Student: How does a nanobody grip a site that combines a hydrophobic strand surface with a tail offering little but small side chains and exposed backbone? The target is the molybdopterin synthase sulfur carrier subunit.

Target sequence: MRILYFAWLRQRTGTGMEQVTLPEQVQTVGDLVEWLRTRSPGHARAFAELKTVRAAVNQTYVKLDHSVADGDEVAFFPPVTGG

Starting nanobody: DVQLVESGGGLVQPGGSLRLSCAASGFTFSIDEMGWFRQAPGKEREFIGSIFVAEGITFYAVSEKGRFTISRDNSKNTLYLQMNSLRPEDTAVYYCAAAIDDDGDYTSYWGQGTLVTVSS

Modelled complex:
């Protein structure tokens, strides 16, 4: 699985991209976020508030309950607010 | 001063195509993301998609239609939305948005919108 980080998520994780192998327990985007929070203090800060994070799977915006698999590309980025 | 100005809206027949433009000016910080939204009469504003400016990577809402394409001309600081195979359901005011990340403070700026009407 390839993971992309944008904006302040990139700054907090310290990288714009990483390659990972999914643990068996990771089946959704939400599961992936929970697992990623354990990788470093920067990841923990990036994913501290789940409602502040948008996700895409294979360049399509998804909700956190969307399934993930090896071979997917997952991107994380901040929400765009209405003003 | 900061401005986003949409243009290219108008009346188009079903099955037609239209390209919207959004010119950005007056930004003193680098724009991180630009995107398109629309609001049809009586509906909530709907996200269409966005581009991350430095990375050049686009993302779309659940857009299995494949009819809309987002692109950007960095030299003109202009965002585009190419709309093909237009349907009456695409009738809406189309808004451009820009977002700037200032150390975790993701501030958004909005244009006034441009009306697209799809009607036979």
């Amino acid at each position: 699985m390839r993971i992309l980080y944008f904006a302040w998520l990139r700054q907090r994780t310290g990288t714009g991209m990483e390659q990972v192998t999914l643990p068996e327990q990771v089946q959704t985007v939400g599961d992936l976020v929970e697992w990623l929070r354990t990788r470093s203090p920067g990841h923990a800060r990036a994913f501290a508030e789940l409602k502040t994070v948008r996700a895409a799977v294979n360049q399509t915006y998804v909700k956190l309950d969307h399934s993930v698999a090896d071979g997917d590309e997952v991107a994380f980025f901040p929400p765009v607010t209405g003003g | 001063d900061v401005q986003l100005v949409e243009s290219g809206g108008g009346l188009v027949q079903p099955g037609g195509s239209l390209r919207l433009s959004c010119a950005a000016s007056g930004f003193t910080f680098s724009i991180d993301e630009m995107g398109w939204f629309r609001q049809a009469p009586g509906k909530e504003r709907e996200f269409i998609g966005s581009i991350f400016v430095a990375e050049g990577i686009t993302f779309y809402a659940v857009s299995e239609k494949g009819r809309f394409t987002i692109s950007r001309d960095n030299s003109k600081n202009t965002l585009y939305l190419q709309m093909n195979s237009l349907r009456p359901e695409d009738t809406a005011v189309y808004y451009c948005a820009a977002a700037i990340d200032d150390d975790g403070d993701y501030t958004s700026y909005w244009g006034q919108g441009t009306l697209v009407t799809v009607s036979s």

Tutor: It has to cover nonpolar surface while satisfying the polar groups it buries. Initially, binder F52, I57 and F59 gather around target F6, binder Y60 pairs its backbone with target Q59 and Y61, and binder F37, Y106, S108 and W110 line the target's tail, P78 to G83. Numbering is sequential along each chain and follows no antibody scheme. All structures and outcomes here are predictions, untested by experiment.

Student: What does E33R in CDR1 do?

Tutor: It gives a predicted gain and becomes the incumbent, the design on which further changes are made. The glutamate forms a salt bridge with target R54. Arginine gives that up, hydrogen-bonds to the backbone of target P78 and rests against V80. Elsewhere, binder W110 picks up target T81, while binder D101 stops packing against target W8. Arginine's long reach and donor groups plausibly suit the carbonyls of a proline-rich stretch.

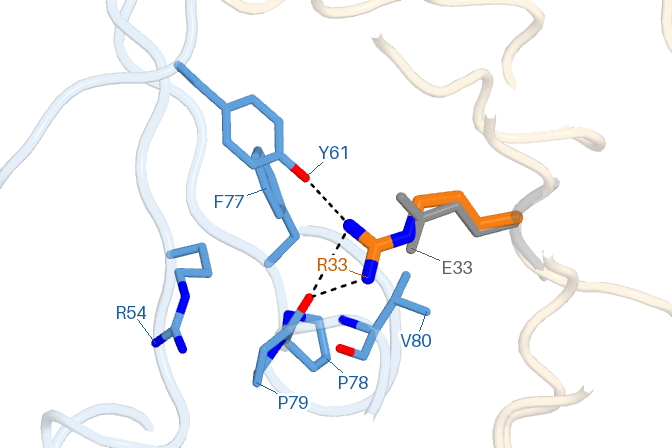
E33R is shown with the old side chain gray, the new one orange, and target residues including R54, P78 and V80 blue. Throughout, dashed lines are the polar contacts of just the one model drawn; the text goes by what most predictions agree on, which may be fewer bonds.

Student: What about isoleucine there, R33I?

Tutor: That is a large predicted loss. No reliable binding arrangement emerges, so there are no new contacts to inspect. Isoleucine's side chain cannot hydrogen-bond to target P78, which may be the trouble.

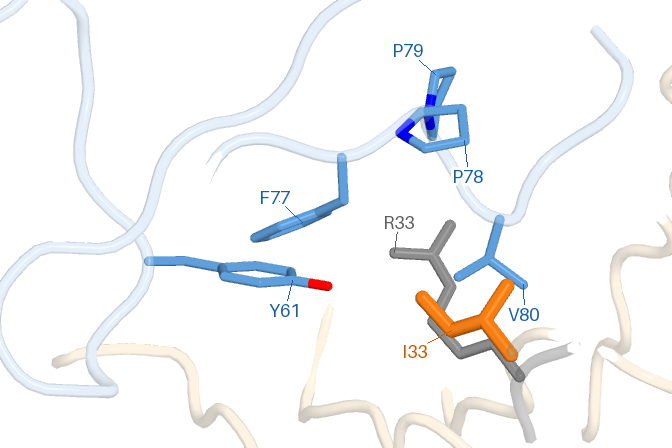
R33I is shown beside target P78, P79 and V80.

Student: How does S30L in CDR1 fare with A99S in CDR3?

Tutor: The pair is predicted to boost binding, and both changes are kept. Neither position touches the target consistently before or after, and binder D101 loses its hydrogen bond to the backbone of target W8. The contacts do not explain this gain.

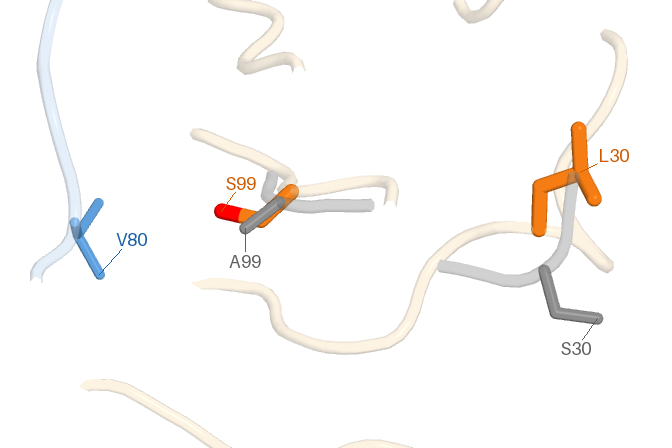
S30L and A99S are shown with target V80.

Student: And R33E together with D105L in CDR3?

Tutor: This design is predicted to diminish binding. Position 33 recovers the salt bridge with target R54 at the expense of P78 and V80, while position 105 makes no lasting contact either way. Binder R45 and K65 gain contacts with target G83 and T60 respectively, but binder T58 loses its backbone hydrogen bond to target Q59. The earlier E33R result points to the reversal as the cause, though D105L may contribute.

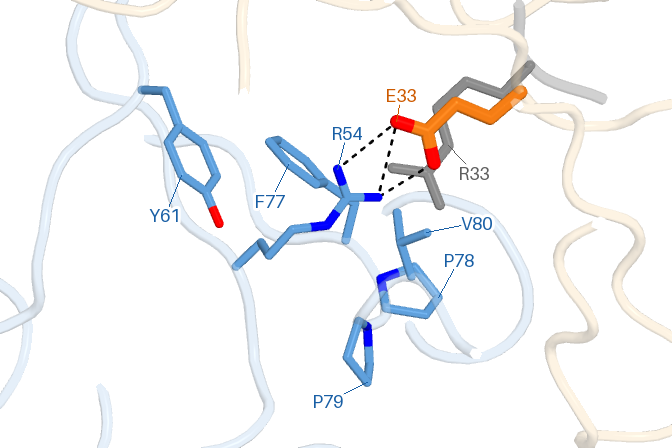
R33E is shown with target R54, P78 and V80.

Student: What comes of G104D and D105Y, both in CDR3?

Tutor: They bring a predicted gain and join the incumbent. Neither position engages the target steadily, with old or new residues. Elsewhere, binder R45 gains a hydrogen bond to the backbone of target G83, binder Y106 meets target A7, and binder W110 meets target V80. The pair may reshape the loop and so seat other residues better, but neither change can take the credit alone.

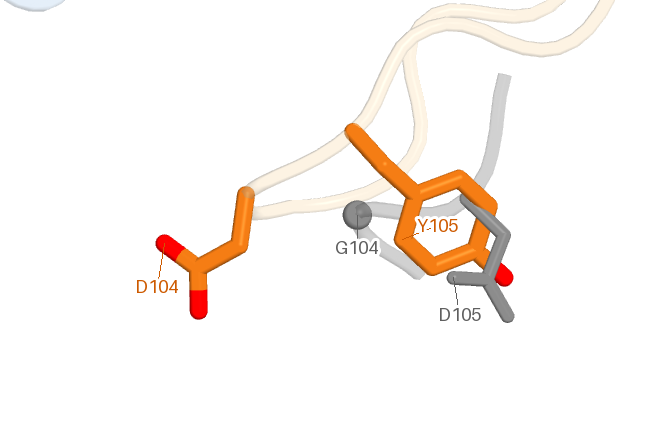
G104D and D105Y are shown, with no target residue near enough to draw.

Student: Staying in CDR3, what about Y106F with S108T?

Tutor: The result is a predicted loss. Binder Y106 lies against target A7, W8 and P78, whereas phenylalanine only grazes P79 and V80. Binder S108 packs against target V80 and T81 and hydrogen-bonds to T81, whereas threonine bonds to the V80 backbone instead. Binder R33 and F47 gain packing on target V80, but binder R45 and W110 lose hydrogen bonds to the tail. Even conservative substitutions can apparently shift how the tail lies.

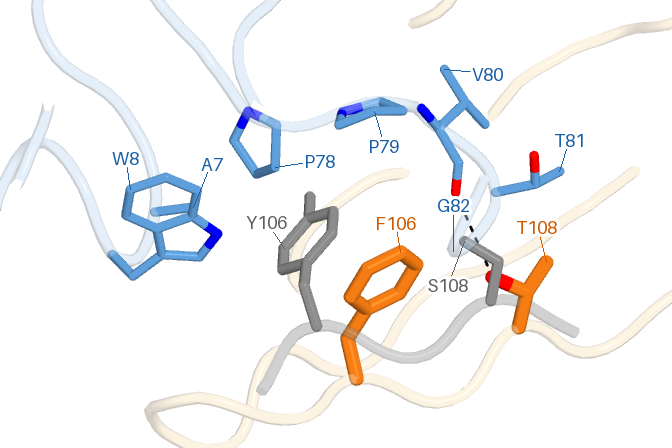
Y106F and S108T are shown with target A7, W8 and P78 through G82.

Student: How do S50A and T58L in CDR2 turn out?

Tutor: They are predicted to diminish binding sharply. Binder S50 brushes target Y61, and alanine has no steady contact. Binder T58 hydrogen-bonds through its backbone to target Q59, which leucine hardly reaches. Binder W110 does gain a bond to the backbone of target G82. Since leucine retains the same backbone groups, the lost bond suggests a local shift, which either change could cause.

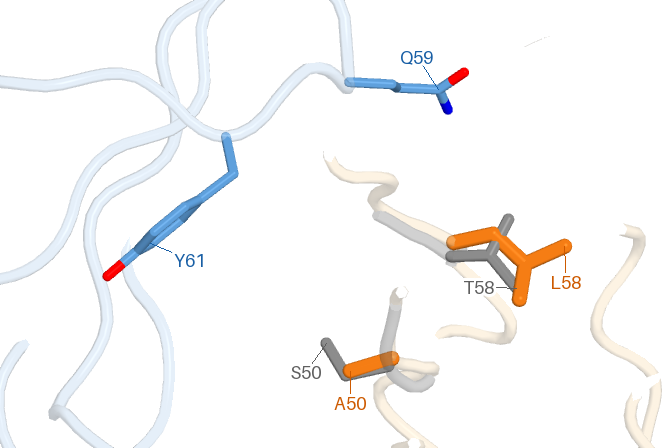
S50A and T58L are shown beside target Q59 and Y61.

Student: What happens with R33L?

Tutor: A large predicted loss follows. In the incumbent, arginine hydrogen-bonds to target Y61 and the backbone of P78 and P79. With leucine, the complex has no dependable pose. As with isoleucine, nonpolar bulk seems a poor substitute for those bonds.

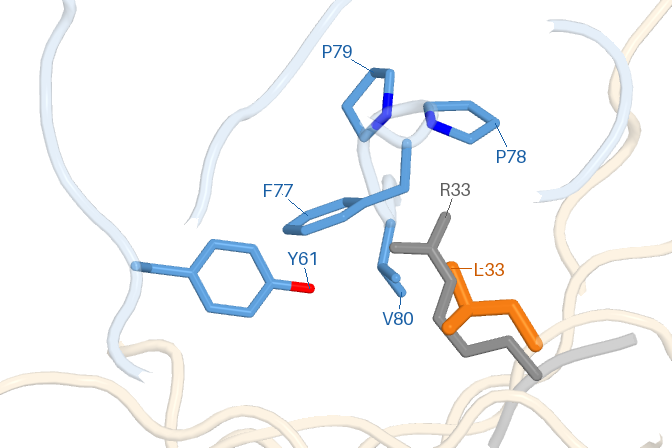
R33L is shown with target Y61, P78 and P79.

Student: And I100V in CDR3?

Tutor: It is predicted to boost binding and is carried forward. Valine is one carbon smaller, but neither residue makes a steady contact with the target, so the contacts leave the gain unexplained.

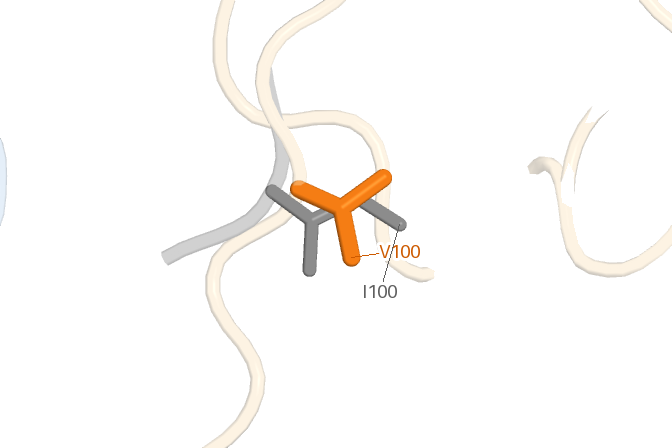
I100V is shown, with no target residue close enough to include.

Student: What does R33Q do alongside D101E in CDR3?

Tutor: Together they give a predicted loss. Glutamine keeps the bond to the backbone of target P78 and touches V80, but loses P79. Binder D101 by now hydrogen-bonds to target Q11, whereas the longer glutamate only skims A7, W8 and Q11. Along the tail, binder S99 and S108 gain bonds to target V80, and binder F37 meets target T81. However, binder R45 lets go of target G83, and binder S108 loses its bond to target T81. This design cannot separate the two changes.

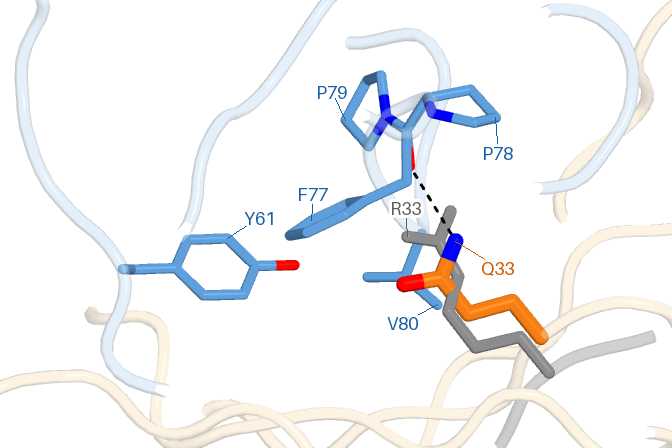
R33Q is shown near target P78, P79 and V80.

Student: What about F59H in CDR2 with S108Q?

Tutor: The predicted loss is large, and the nanobody cannot be placed with confidence. Binder F59 ordinarily sits among target F6, A56, Q59, A75 and F77, while binder S108 fits against target T81. Histidine may be too polar for that mostly hydrophobic patch, or glutamine too long for the space by the tail, or both.

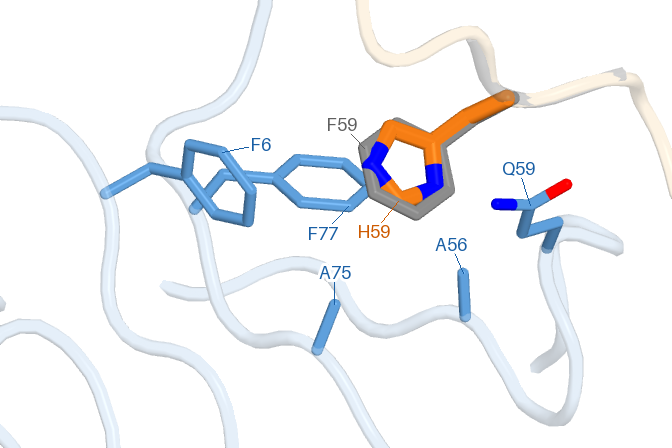
F59H is laid onto the incumbent's pose among target F6, A56, Q59, A75 and F77.

Student: How does D101L fare?

Tutor: It is predicted to diminish binding greatly. Leucine trades the hydrogen bond to target Q11 for packing against A7 and W8. Binder R45 also loses target G83, and binder S108 no longer packs against target T81. The new hydrophobic contact apparently cannot repay the lost polar bond and the looser hold on the tail.

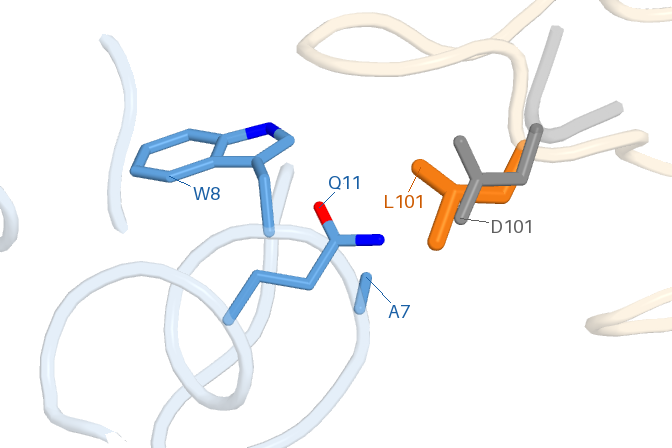
D101L is shown beside target A7, W8 and Q11.

Student: And serine at position 33, R33S?

Tutor: That brings a large predicted loss, with no trustworthy pose. Serine can donate a hydrogen bond, but it is probably too short to reach the backbone of target P78 and P79 as arginine does. Polarity alone seems insufficient.

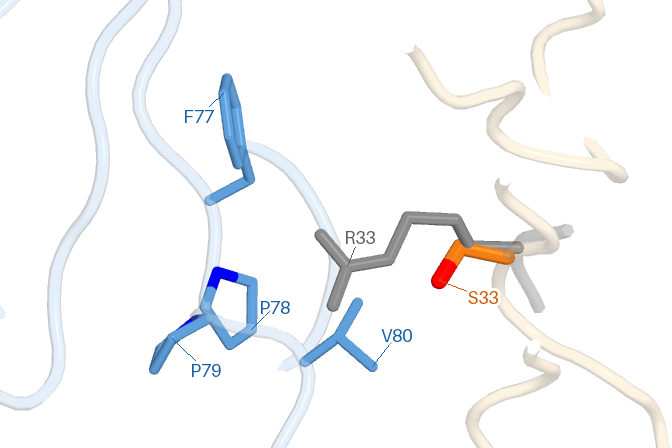
R33S is shown with target F77 through V80.

Student: What does F52L in CDR2 do?

Tutor: Binding is predicted to diminish steeply. Binder F52 lies against target F6 and F77, and with leucine no convincing complex emerges. Both side chains are hydrophobic, so the ring's size and flat face probably matter against these aromatic partners.

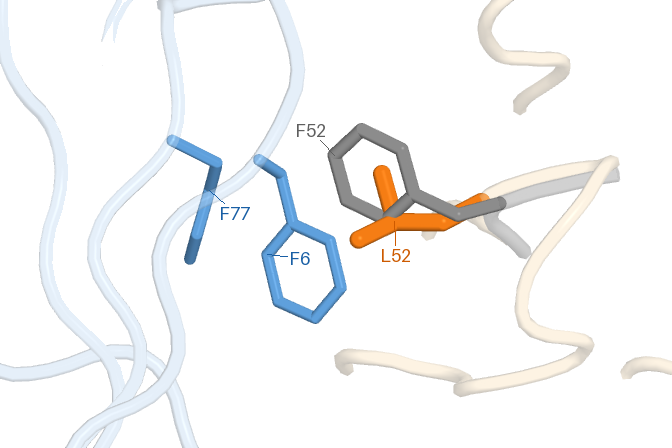
F52L is shown beside target F6 and F77.

Student: What about D32V in CDR1?

Tutor: It gives a large predicted loss. The aspartate only brushes target A7, valine has no stable contact, and binder S50 gains a hydrogen bond to target Y61. These contacts do not account for the loss. The aspartate might support the loop's shape next to binder R33, but that is conjecture.

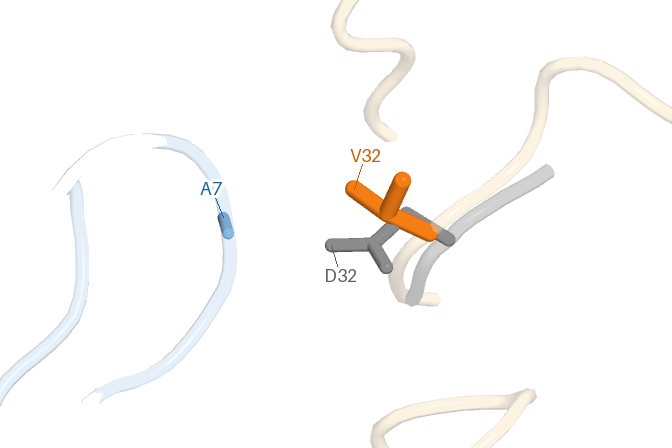
D32V is shown near target A7.

Student: How does R33Q fare by itself?

Tutor: It is a predicted loss, though milder than with isoleucine, leucine or serine. Glutamine again bonds to the backbone of target P78 and touches V80, without holding P79. Binder W110 gains target T81, but binder R45 loses target G83 and binder D101 loses its bond to target Q11. A fairly long polar side chain seems to do part of arginine's job.

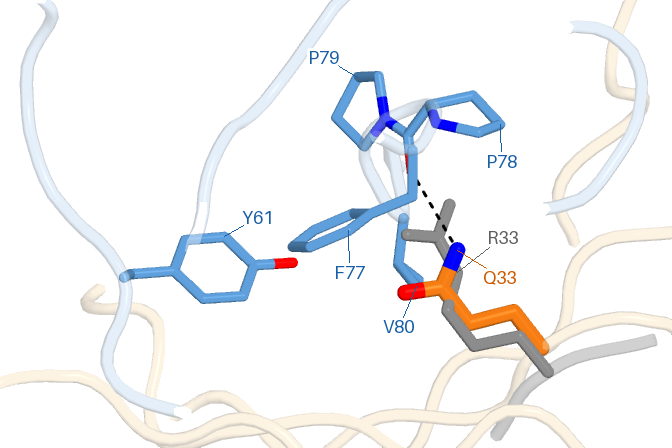
R33Q is shown with target Y61 and F77 through V80.

Student: And F59D with Y106V?

Tutor: That pair is predicted to diminish binding severely, leaving no reliable pose. Aspartate would put a charge where binder F59 covers the patch around target F6 and F77. Valine probably cannot span target A7, W8 and P78 as binder Y106 does. Either change could be responsible.

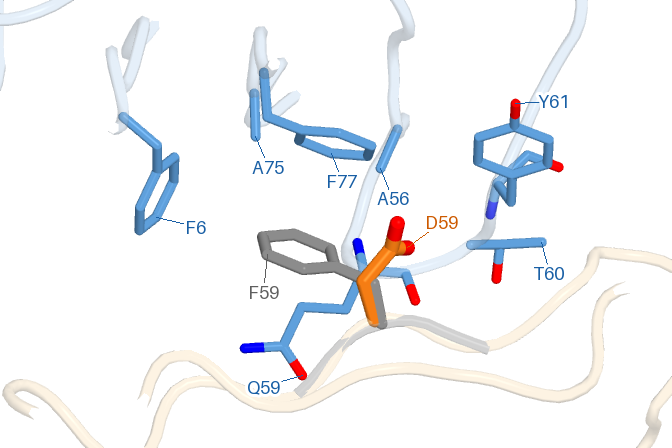
F59D is laid onto the incumbent's pose near target F6, A56, Q59, A75 and F77.

Student: Which design comes out best overall?

Tutor: The one carrying S30L, E33R, A99S, I100V, G104D and D105Y. It shows a large predicted gain over the start, and its interface is modelled with confidence.

Final sequence: DVQLVESGGGLVQPGGSLRLSCAASGFTFLIDRMGWFRQAPGKEREFIGSIFVAEGITFYAVSEKGRFTISRDNSKNTLYLQMNSLRPEDTAVYYCAASVDDDDYYTSYWGQGTLVTVSS

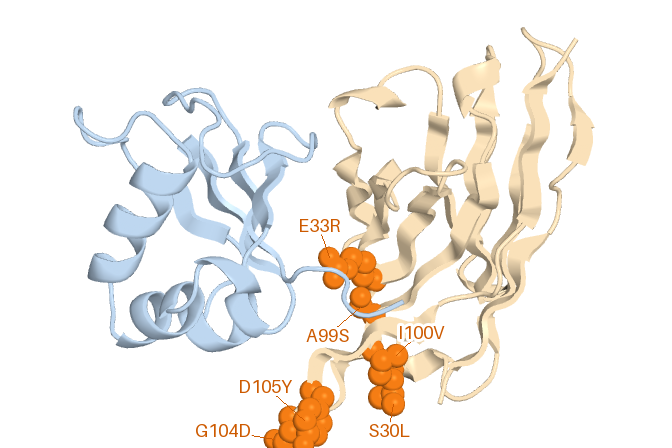
The whole final complex is shown with the target pale blue, the binder pale orange, and side chains that differ from the start as orange spheres.

Student: So what does this target want from a binder?

Tutor: The predictions favor aromatic cover for the strand surface and hydrogen bonds for the tail. Binder F52 and F59 supply the rings against target F6 and F77, beside the backbone pairing of binder Y60 with target Q59 and Y61. At binder position 33 they favor arginine, a long donor that reaches the backbone of target P78 and P79. They also favor aspartate at binder position 101, facing target Q11, and keeping binder Y106 against target A7, W8 and P78, with the small, polar S108 by target T81. Binder framework residues F37, R45 and W110 hold the rest of the tail, although no design varies them.

The predictions argue against hydrophobic or short side chains at binder position 33 and, less strongly, glutamine or glutamate. They also disfavor leucine at 52 or 101, valine at 32, and S50A combined with T58L. The case for keeping 59, 106 and 108 rests on paired changes, so their individual weight is less certain. Positions without steady target contact also deserve attention, since several predicted gains arise there, mostly in CDR3.